Designing a minibinder against a bacterial flavin reductase-like protein

The binder covers a mixed surface of helix, strand and loop on a bacterial flavin reductase-like domain-containing protein, where aromatic side chains lie among polar and charged ones. The binder itself has 72 residues and three helices.

Target: MKEVSYKDLKFNPFNLLGKEWMLLSAGNEPDGCNTMTISWGHLGCIWGHNDPTVVVYIRPNRYTKTFVDKEDYFTLCVMDASFKKQMAYLGSVSGRDEDKIGKTGLTKVFAENSIYFKEAKLVLVCKKQYAADLKESGFIDKEVFDQAYPNGDLHTMYVGKIEKILVRDDEYLGK

Starting design: GPSKEPRAIMSRLMEIDDEVIGKPKLTPEEKEEIKKEAAELLEKFAEVNNGNVDQYPYFKVYVELVEEELDR

Predicted complex (target, then binder):
């Protein structure tokens, strides 16, 4: 994979997140790692001009949250469509009780201050800058709250600075 | 009856997927039985996964991919 600037990226963010999905991963080699599939999040800029950031959301009971809370970094990986079953599996089950990464056959790479997958087409290496729990009192549209949180398990929001971007080929590049 | 635990429901779907991939020719009756079981697993997943709306769409996509393999 090669490193590129965020200025070279070209894609529809709604397709990237909602259709292609991403793997959200955190950990280190001595202590272990975990991943989960996400389709919710944001790509944008905050706390500086042209400072690219992501926003991701994790429910309190997800095993991956334990790793994201502990580590300074997390990664987002976009995978080829041939891995859709593996991503569907990783989004459907918890890693707490089984080695779900091992069941996928994906190859872990412990690098870039974190963990990502060798098979990824695009890797965003993110340093955490801010985390806060969503609050019931913040929901202006109460129907959104009622449908998303019938069990009161509000997501934690994480903002991460995109410090490095790795690509496998030209799929997500402007040229 | 299979387990109502989400992990066990997913494991059964993965076993079905392995059977579909491993069998080059299935009769129409065998395909219909597999589609019926996959639909039952989807309903069970929705029941045991109530209140966890994040995971259901991923399981549904897995079911859809198994069904696509059956129709090849």
């Amino acid at each position: 994979m090669k490193e590129v600037s965020y200025k070279d990226l070209k894609f529809n963010p709604f397709n990237l997140l909602g259709k292609e999905w991403m793997l959200l991963s955190a950990g280190n080699e001595p202590d272990g790692c975990n991943t989960m599939t996400i389709s919710w999040g944001h790509l944008g800029c905050i706390w500086g001009h042209n400072d690219p950031t992501v926003v991701v959301y994790i429910r309190p009971n997800r095993y991956t949250k334990t790793f994201v809370d502990k580590e300074d970094y997390f990664t987002l990986c976009v995978m080829d469509a041939s891995f859709k079953k593996q991503m569907a599996y990783l989004g459907s089950v918890s890693g707490r009780d089984e080695d779900k990464i091992g069941k996928t056959g994906l190859t872990k790479v412990f690098a870039e201050n974190s963990i990502y997958f060798k098979e990824a087409k695009l890797v965003l290496v993110c340093k955490k800058q801010y985390a806060a729990d969503l609050k019931e009192s913040g929901f202006i549209d109460k129907e959104v709250f009622d449908q998303a949180y019938p069990n009161g398990d509000l997501h934690t929001m994480y903002v991460g600075k995109i410090e490095k971007i790795l690509v496998r080929d030209d799929e997500y590049l402007g040229k | 009856g299979p387990s109502k635990e989400p992990r066990a429901i997913m494991s059964r779907l993965m076993e079905i997927d392995d059977e579909v991939i491993g069998k080059p020719k299935l009769t129409p009756e065998e395909k219909e039985e597999i589609k019926k079981e996959a639909a039952e697993l989807l309903e069970k997943f929705a029941e045991v996964n109530n209140g966890n709306v994040d995971q259901y769409p991923y399981f549904k996509v897995y079911v859809e991919l198994v069904e696509e393999e059956l129709d090849r």

Nothing here is measured in a laboratory: the structures are computed, and each effect is judged from the predicted interface. Every mutant is made from and compared with the current lead, initially the starting design.

Problem: What do R7E in helix 1, N50D in a loop and Y58A in helix 3 do together?

Solution: They give a large predicted loss. Alanine cannot reach the target's Trp21 and Thr37 or hydrogen-bond to its Ser39 as Tyr58 does, which probably matters. Position 7 also shifts from the target's Glu98 to Val93, so the blame is uncertain.

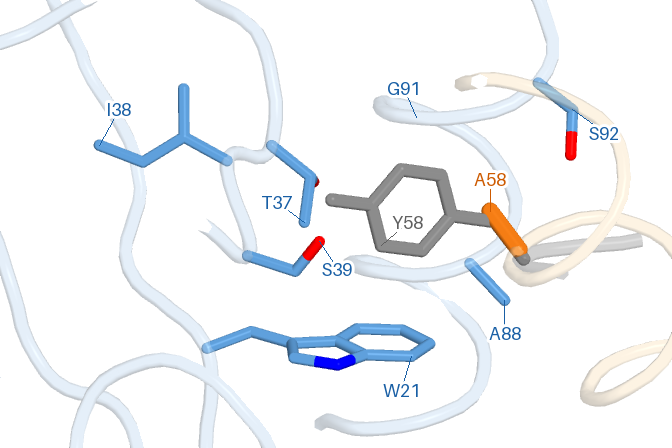
Y58A near the target's Trp21, Thr37 and Ser39, with the old side chain gray, the new one orange and target residues blue. These views use one predicted model apiece and draw its polar contacts as dashes; the text counts only contacts that most of the models share.

Problem: How do I21E in helix 1 and N52D in the loop fare?

Solution: The pair is predicted to strengthen binding and becomes the current lead. Two glancing contacts turn into salt bridges, Glu21 with the target's Lys85 and Asp52 with its Arg59 and Arg62. Matching these positive charges likely helps, though neither substitution is tested alone.

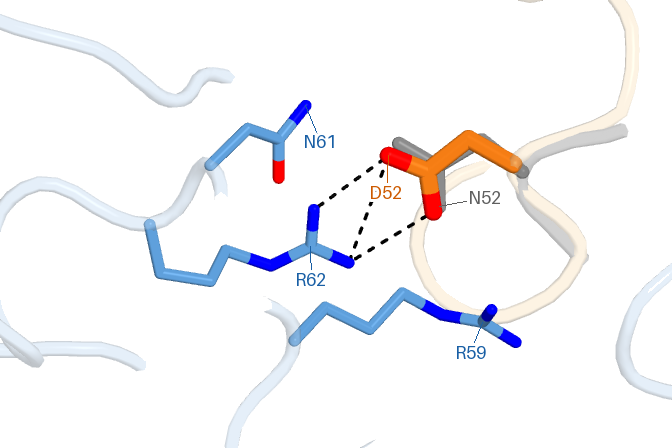
N52D beside the target's Arg59, Asn61 and Arg62.

Problem: What follows from D17W in helix 1, with D52N and Y58F?

Solution: This mutant is computed to be unfavorable. Trp17 still rests against the target's Lys85 but cannot form a salt bridge, and Asn52 lets go of both arginines. Phe58 keeps the ring's packing but lacks the hydroxyl that bonds to the target's Ser39. Any of these could contribute.

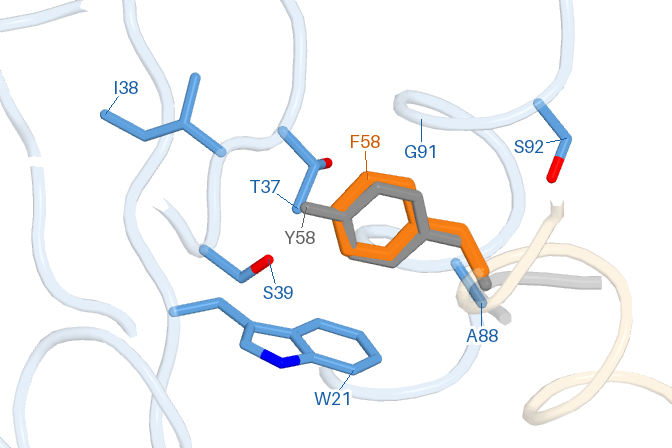
Y58F among the target's Trp21, Thr37 and Ser39.

Problem: What happens with D54E alone, in helix 3?

Solution: The result is a predicted gain, and Glu54 is carried forward. Like aspartate, it lies against the target's Trp40, pairs with Arg59 and Arg62, and hydrogen-bonds to His155. The contacts change too little to explain the gain, though the extra methylene may allow better geometry.

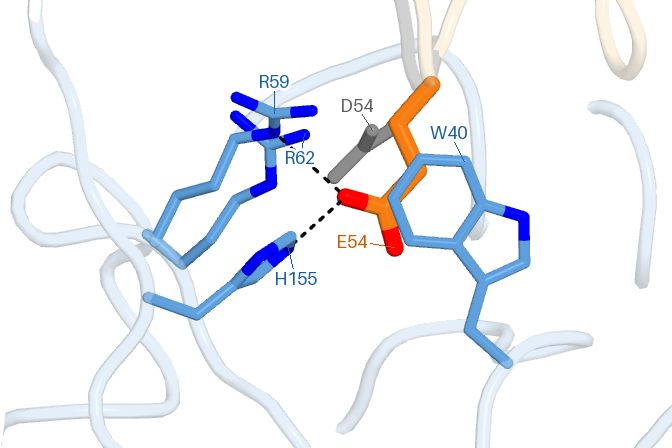
D54E with the target's Trp40, Arg59, Arg62 and His155.

Problem: How does M10W in helix 1 work with Y58H and F59Q in helix 3?

Solution: The predicted loss is large, and the binder can no longer be placed reliably. In the current lead, Met10 touches the target's Tyr89 and Val93, Tyr58 bonds to its Ser39, and the Phe59 backbone bonds to its Ser92. There are no trustworthy new contacts to compare.

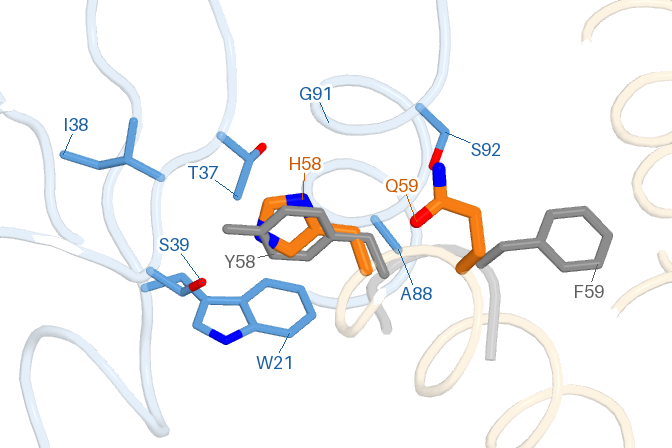
Y58H and F59Q near the target's Trp21, Ser39 and Ser92.

Problem: What about M10F and Y58W, plus E69K in helix 3?

Solution: These are computed to be strongly unfavorable, again leaving the binder's placement uncertain. Bulkier side chains may not fit where Met10 and Tyr58 sit, and Lys69 reverses a charge that pairs with the target's Lys85.

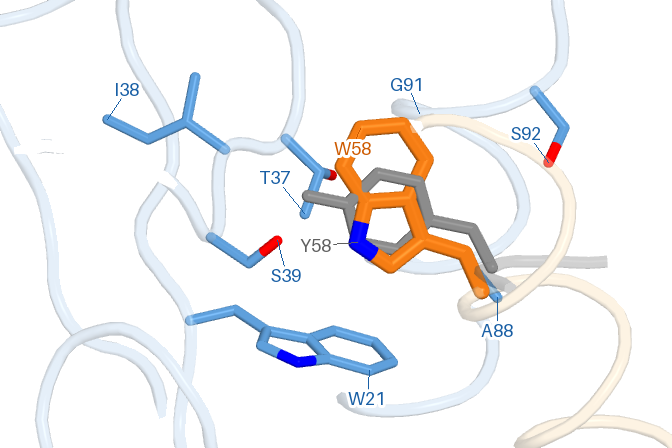
Y58W near the target's Trp21, Thr37 and Ser39.

Problem: What is the effect of E54R by itself?

Solution: It is predicted to weaken binding greatly. Arg54 gives up glutamate's contacts with the target's Trp40, Arg59, Arg62 and His155, and only grazes Ala148. The binder's Asp52 also loses one salt bridge. Repulsion from the target's arginines is the likely cause.

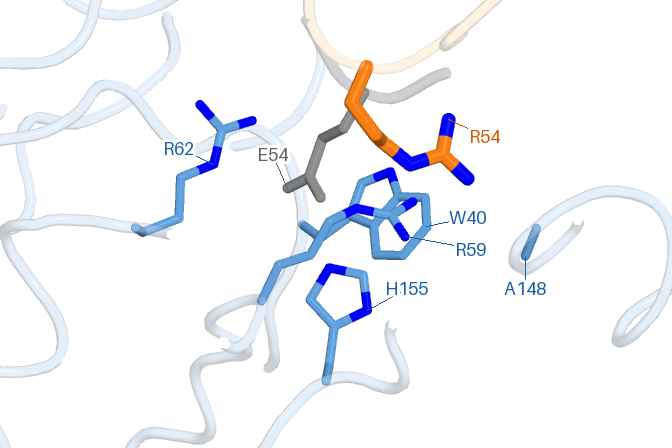
E54R with the target's Trp40, Arg59, Arg62 and Ala148.

Problem: And N50K, alone in the loop?

Solution: It is computed to be neutral, so the current lead stays. Position 50 hydrogen-bonds to the target's Asn151 through its backbone, which lysine supplies just as asparagine does.

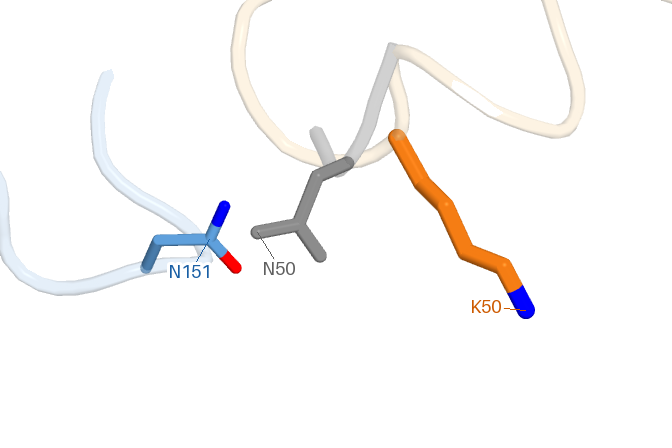
N50K beside the target's Asn151.

Problem: What comes of pairing N50L with F59L?

Solution: A large predicted loss follows. Both positions give up backbone hydrogen bonds, Leu50 to the target's Asn151 and Leu59 to its Ser92. Since leucine has the same backbone groups, the effect is presumably indirect, perhaps through altered seating of helix 3.

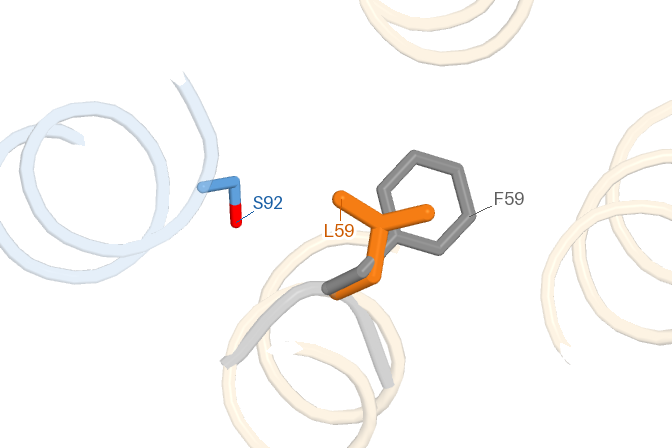
F59L beside the target's Ser92.

Problem: How does N50K behave alongside P6A and S11N in helix 1?

Solution: Predicted binding is about unchanged, and none is kept. Ala6 brushes the target's Val93 as proline does, and Lys50 retains its backbone bond. Asn11 adds a hydrogen bond to the target's Lys103 without evident benefit.

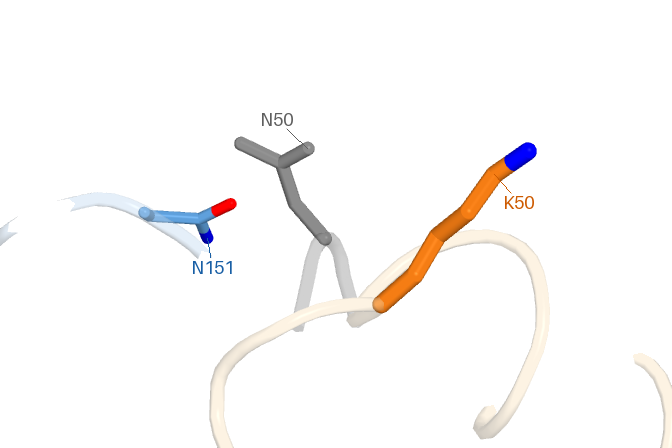
N50K next to the target's Asn151.

Problem: What do E21D, E54T and Q55Y, the latter two in helix 3, do?

Solution: The combination is computed to be very unfavorable. The shorter Asp21 scarcely reaches the target's Lys85, and Thr54 trades two salt bridges for a hydrogen bond to its Arg59. Tyr55 adds packing on the target's Val93, but the lost charge pairs may outweigh that.

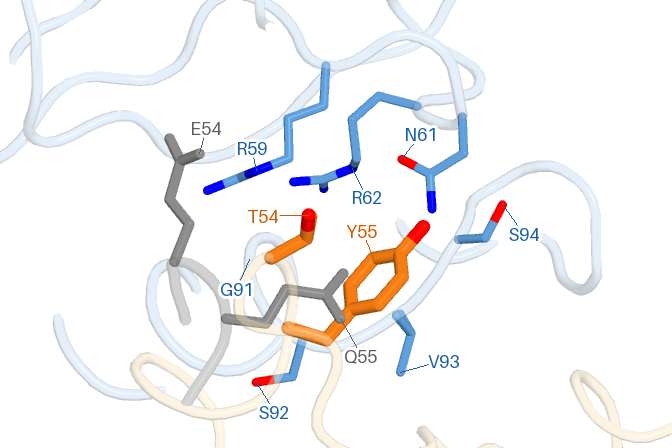
Q55Y and E54T near the target's Arg59, Arg62, Ser92 and Val93.

Problem: How does R7Y fare with V53Y and F59H in helix 3?

Solution: This mutant is predicted to weaken binding sharply. Tyr7 hydrogen-bonds to the target's Glu98 but forfeits arginine's salt bridge to Asp97. Tyr53 moves from the target's Ala148 and Pro150 to Gln147, and His59 loses the backbone bond to its Ser92. Their effects cannot be separated.

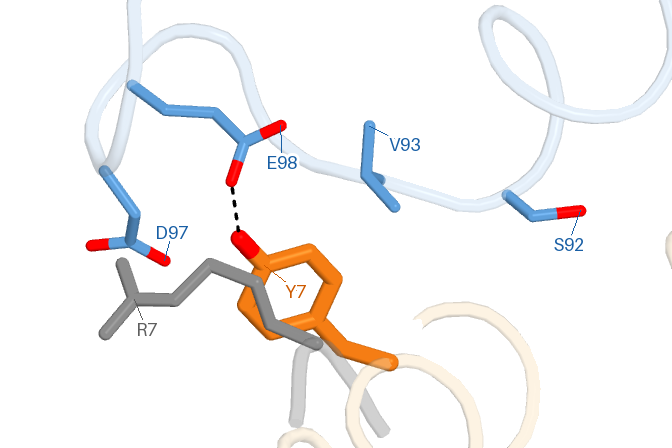
R7Y near the target's Val93, Asp97 and Glu98.

Problem: What results from F45Y in helix 2, with E54L and L65I in helix 3?

Solution: The outcome is a large predicted loss. Tyr45 gains a hydrogen bond to the backbone of the target's Ser92, and Ile65 keeps leucine's contacts with its Lys84 and Lys85. The likeliest cause is Leu54, which still touches the target's Trp40 but cannot engage its arginines or His155.

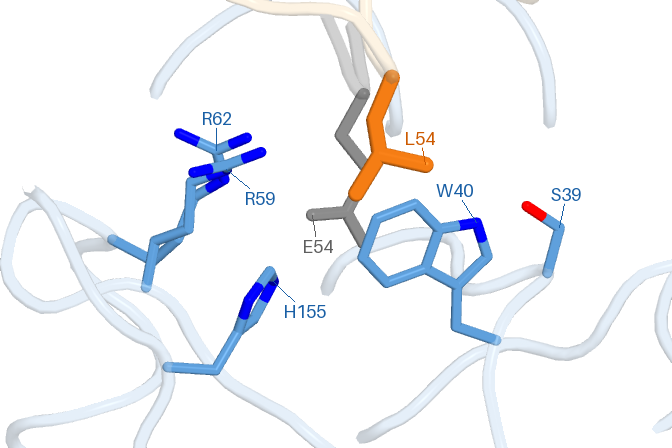
E54L with the target's Trp40, Arg59, Arg62 and His155.

Problem: What happens with M10K, E21R and N50I?

Solution: Together they are computed to be unfavorable. Lys10 leaves the target's Tyr89 and Val93 for Ser92, while Arg21 replaces a salt bridge with a positive charge near the target's Lys85 and Lys103. Ile50 keeps its backbone bond, so lost packing and repulsion seem the better explanations.

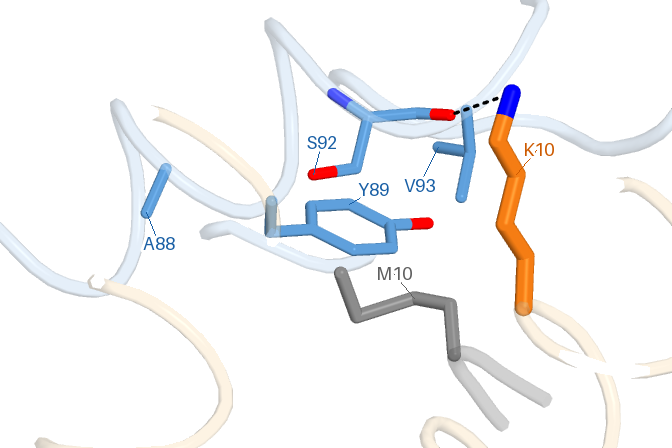
M10K near the target's Tyr89, Ser92 and Val93.

Problem: What about D17N, L26H in a loop and P57F in helix 3?

Solution: They bring a predicted gain, and all three enter the current lead. Asn17 holds the target's Lys85 by a hydrogen bond instead of a salt bridge, and position 26 stays off the target. Phe57 reaches the target's Trp21, which proline does not. That aromatic packing is a plausible but unproven source of the gain.

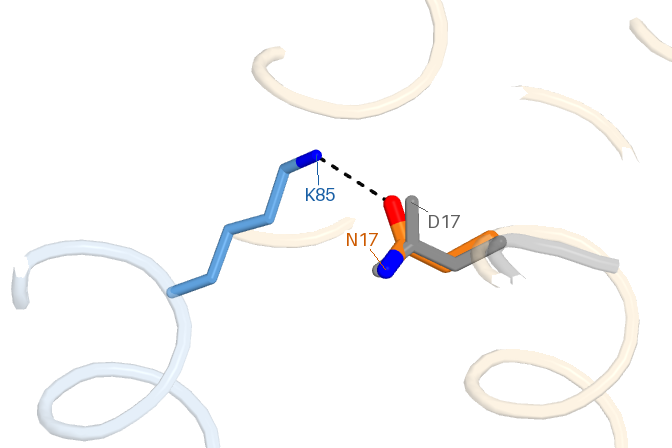
D17N beside the target's Lys85.

Problem: How do E54V and F59Y affect the current lead?

Solution: They are predicted to weaken binding considerably. Val54 keeps contact with the target's Trp40 but drops the bonds to Arg59 and His155, again suggesting that packing cannot replace the acid. Tyr59 touches the target's Ser92 without the backbone hydrogen bond, which may add to the loss.

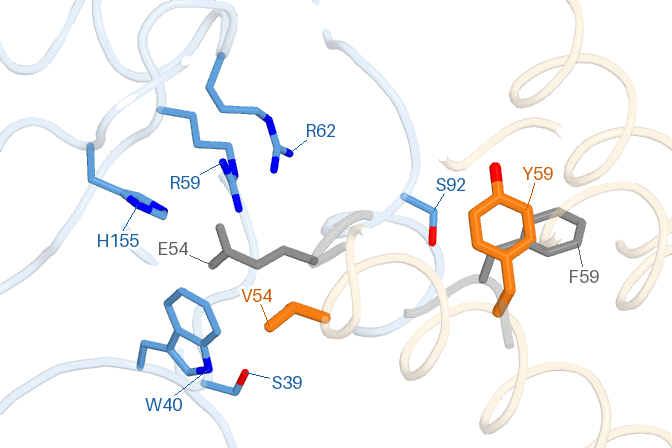
E54V and F59Y near the target's Trp40, Arg59, Ser92 and His155.

Problem: What does S11H do alone?

Solution: Its computed effect is negligible, and it is not kept. His11 hydrogen-bonds to the target's Glu98 where serine makes no lasting contact, so an extra bond need not improve a design.

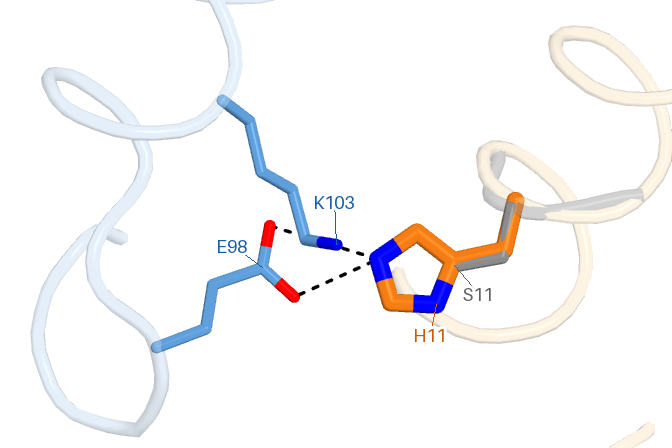
S11H near the target's Glu98 and Lys103.

The best design overall carries D17N, I21E, L26H, N52D, D54E and P57F. It is predicted to bind far better than the starting design, with a confidently modelled interface.

Final design: GPSKEPRAIMSRLMEINDEVEGKPKHTPEEKEEIKKEAAELLEKFAEVNNGDVEQYFYFKVYVELVEEELDR

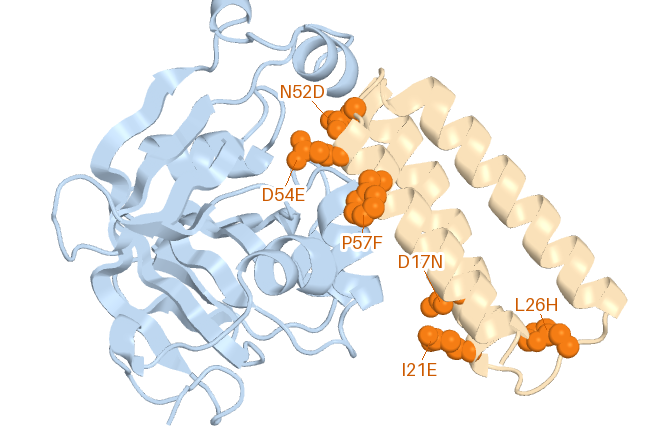
The final complex, with the target pale blue, the binder pale orange and side chains that differ from the start as orange spheres.

The predictions favor acidic side chains facing this target's positive charges. The clearest case is binder position 54, where glutamate beats aspartate beside the target's Arg59 and His155, and every mutant with a non-acidic residue fares far worse. Asp52 near the target's arginines and Glu21 near its Lys85 follow the same pattern, on joint evidence.

The predictions also favor keeping Tyr58, with its ring against the target's Trp21 and its hydroxyl at Ser39, along with Phe59 at the target's Ser92, Met10 on its Tyr89 and Val93, and Arg7 by its Asp97 and Glu98. Phe57 adds aromatic packing. These preferences all rest on combined substitutions. Binder positions 11 and 50 tolerate some change without predicted benefit. The things to avoid are positive charges at binder positions 21 and 54, and trading salt bridges for hydrophobic contact alone.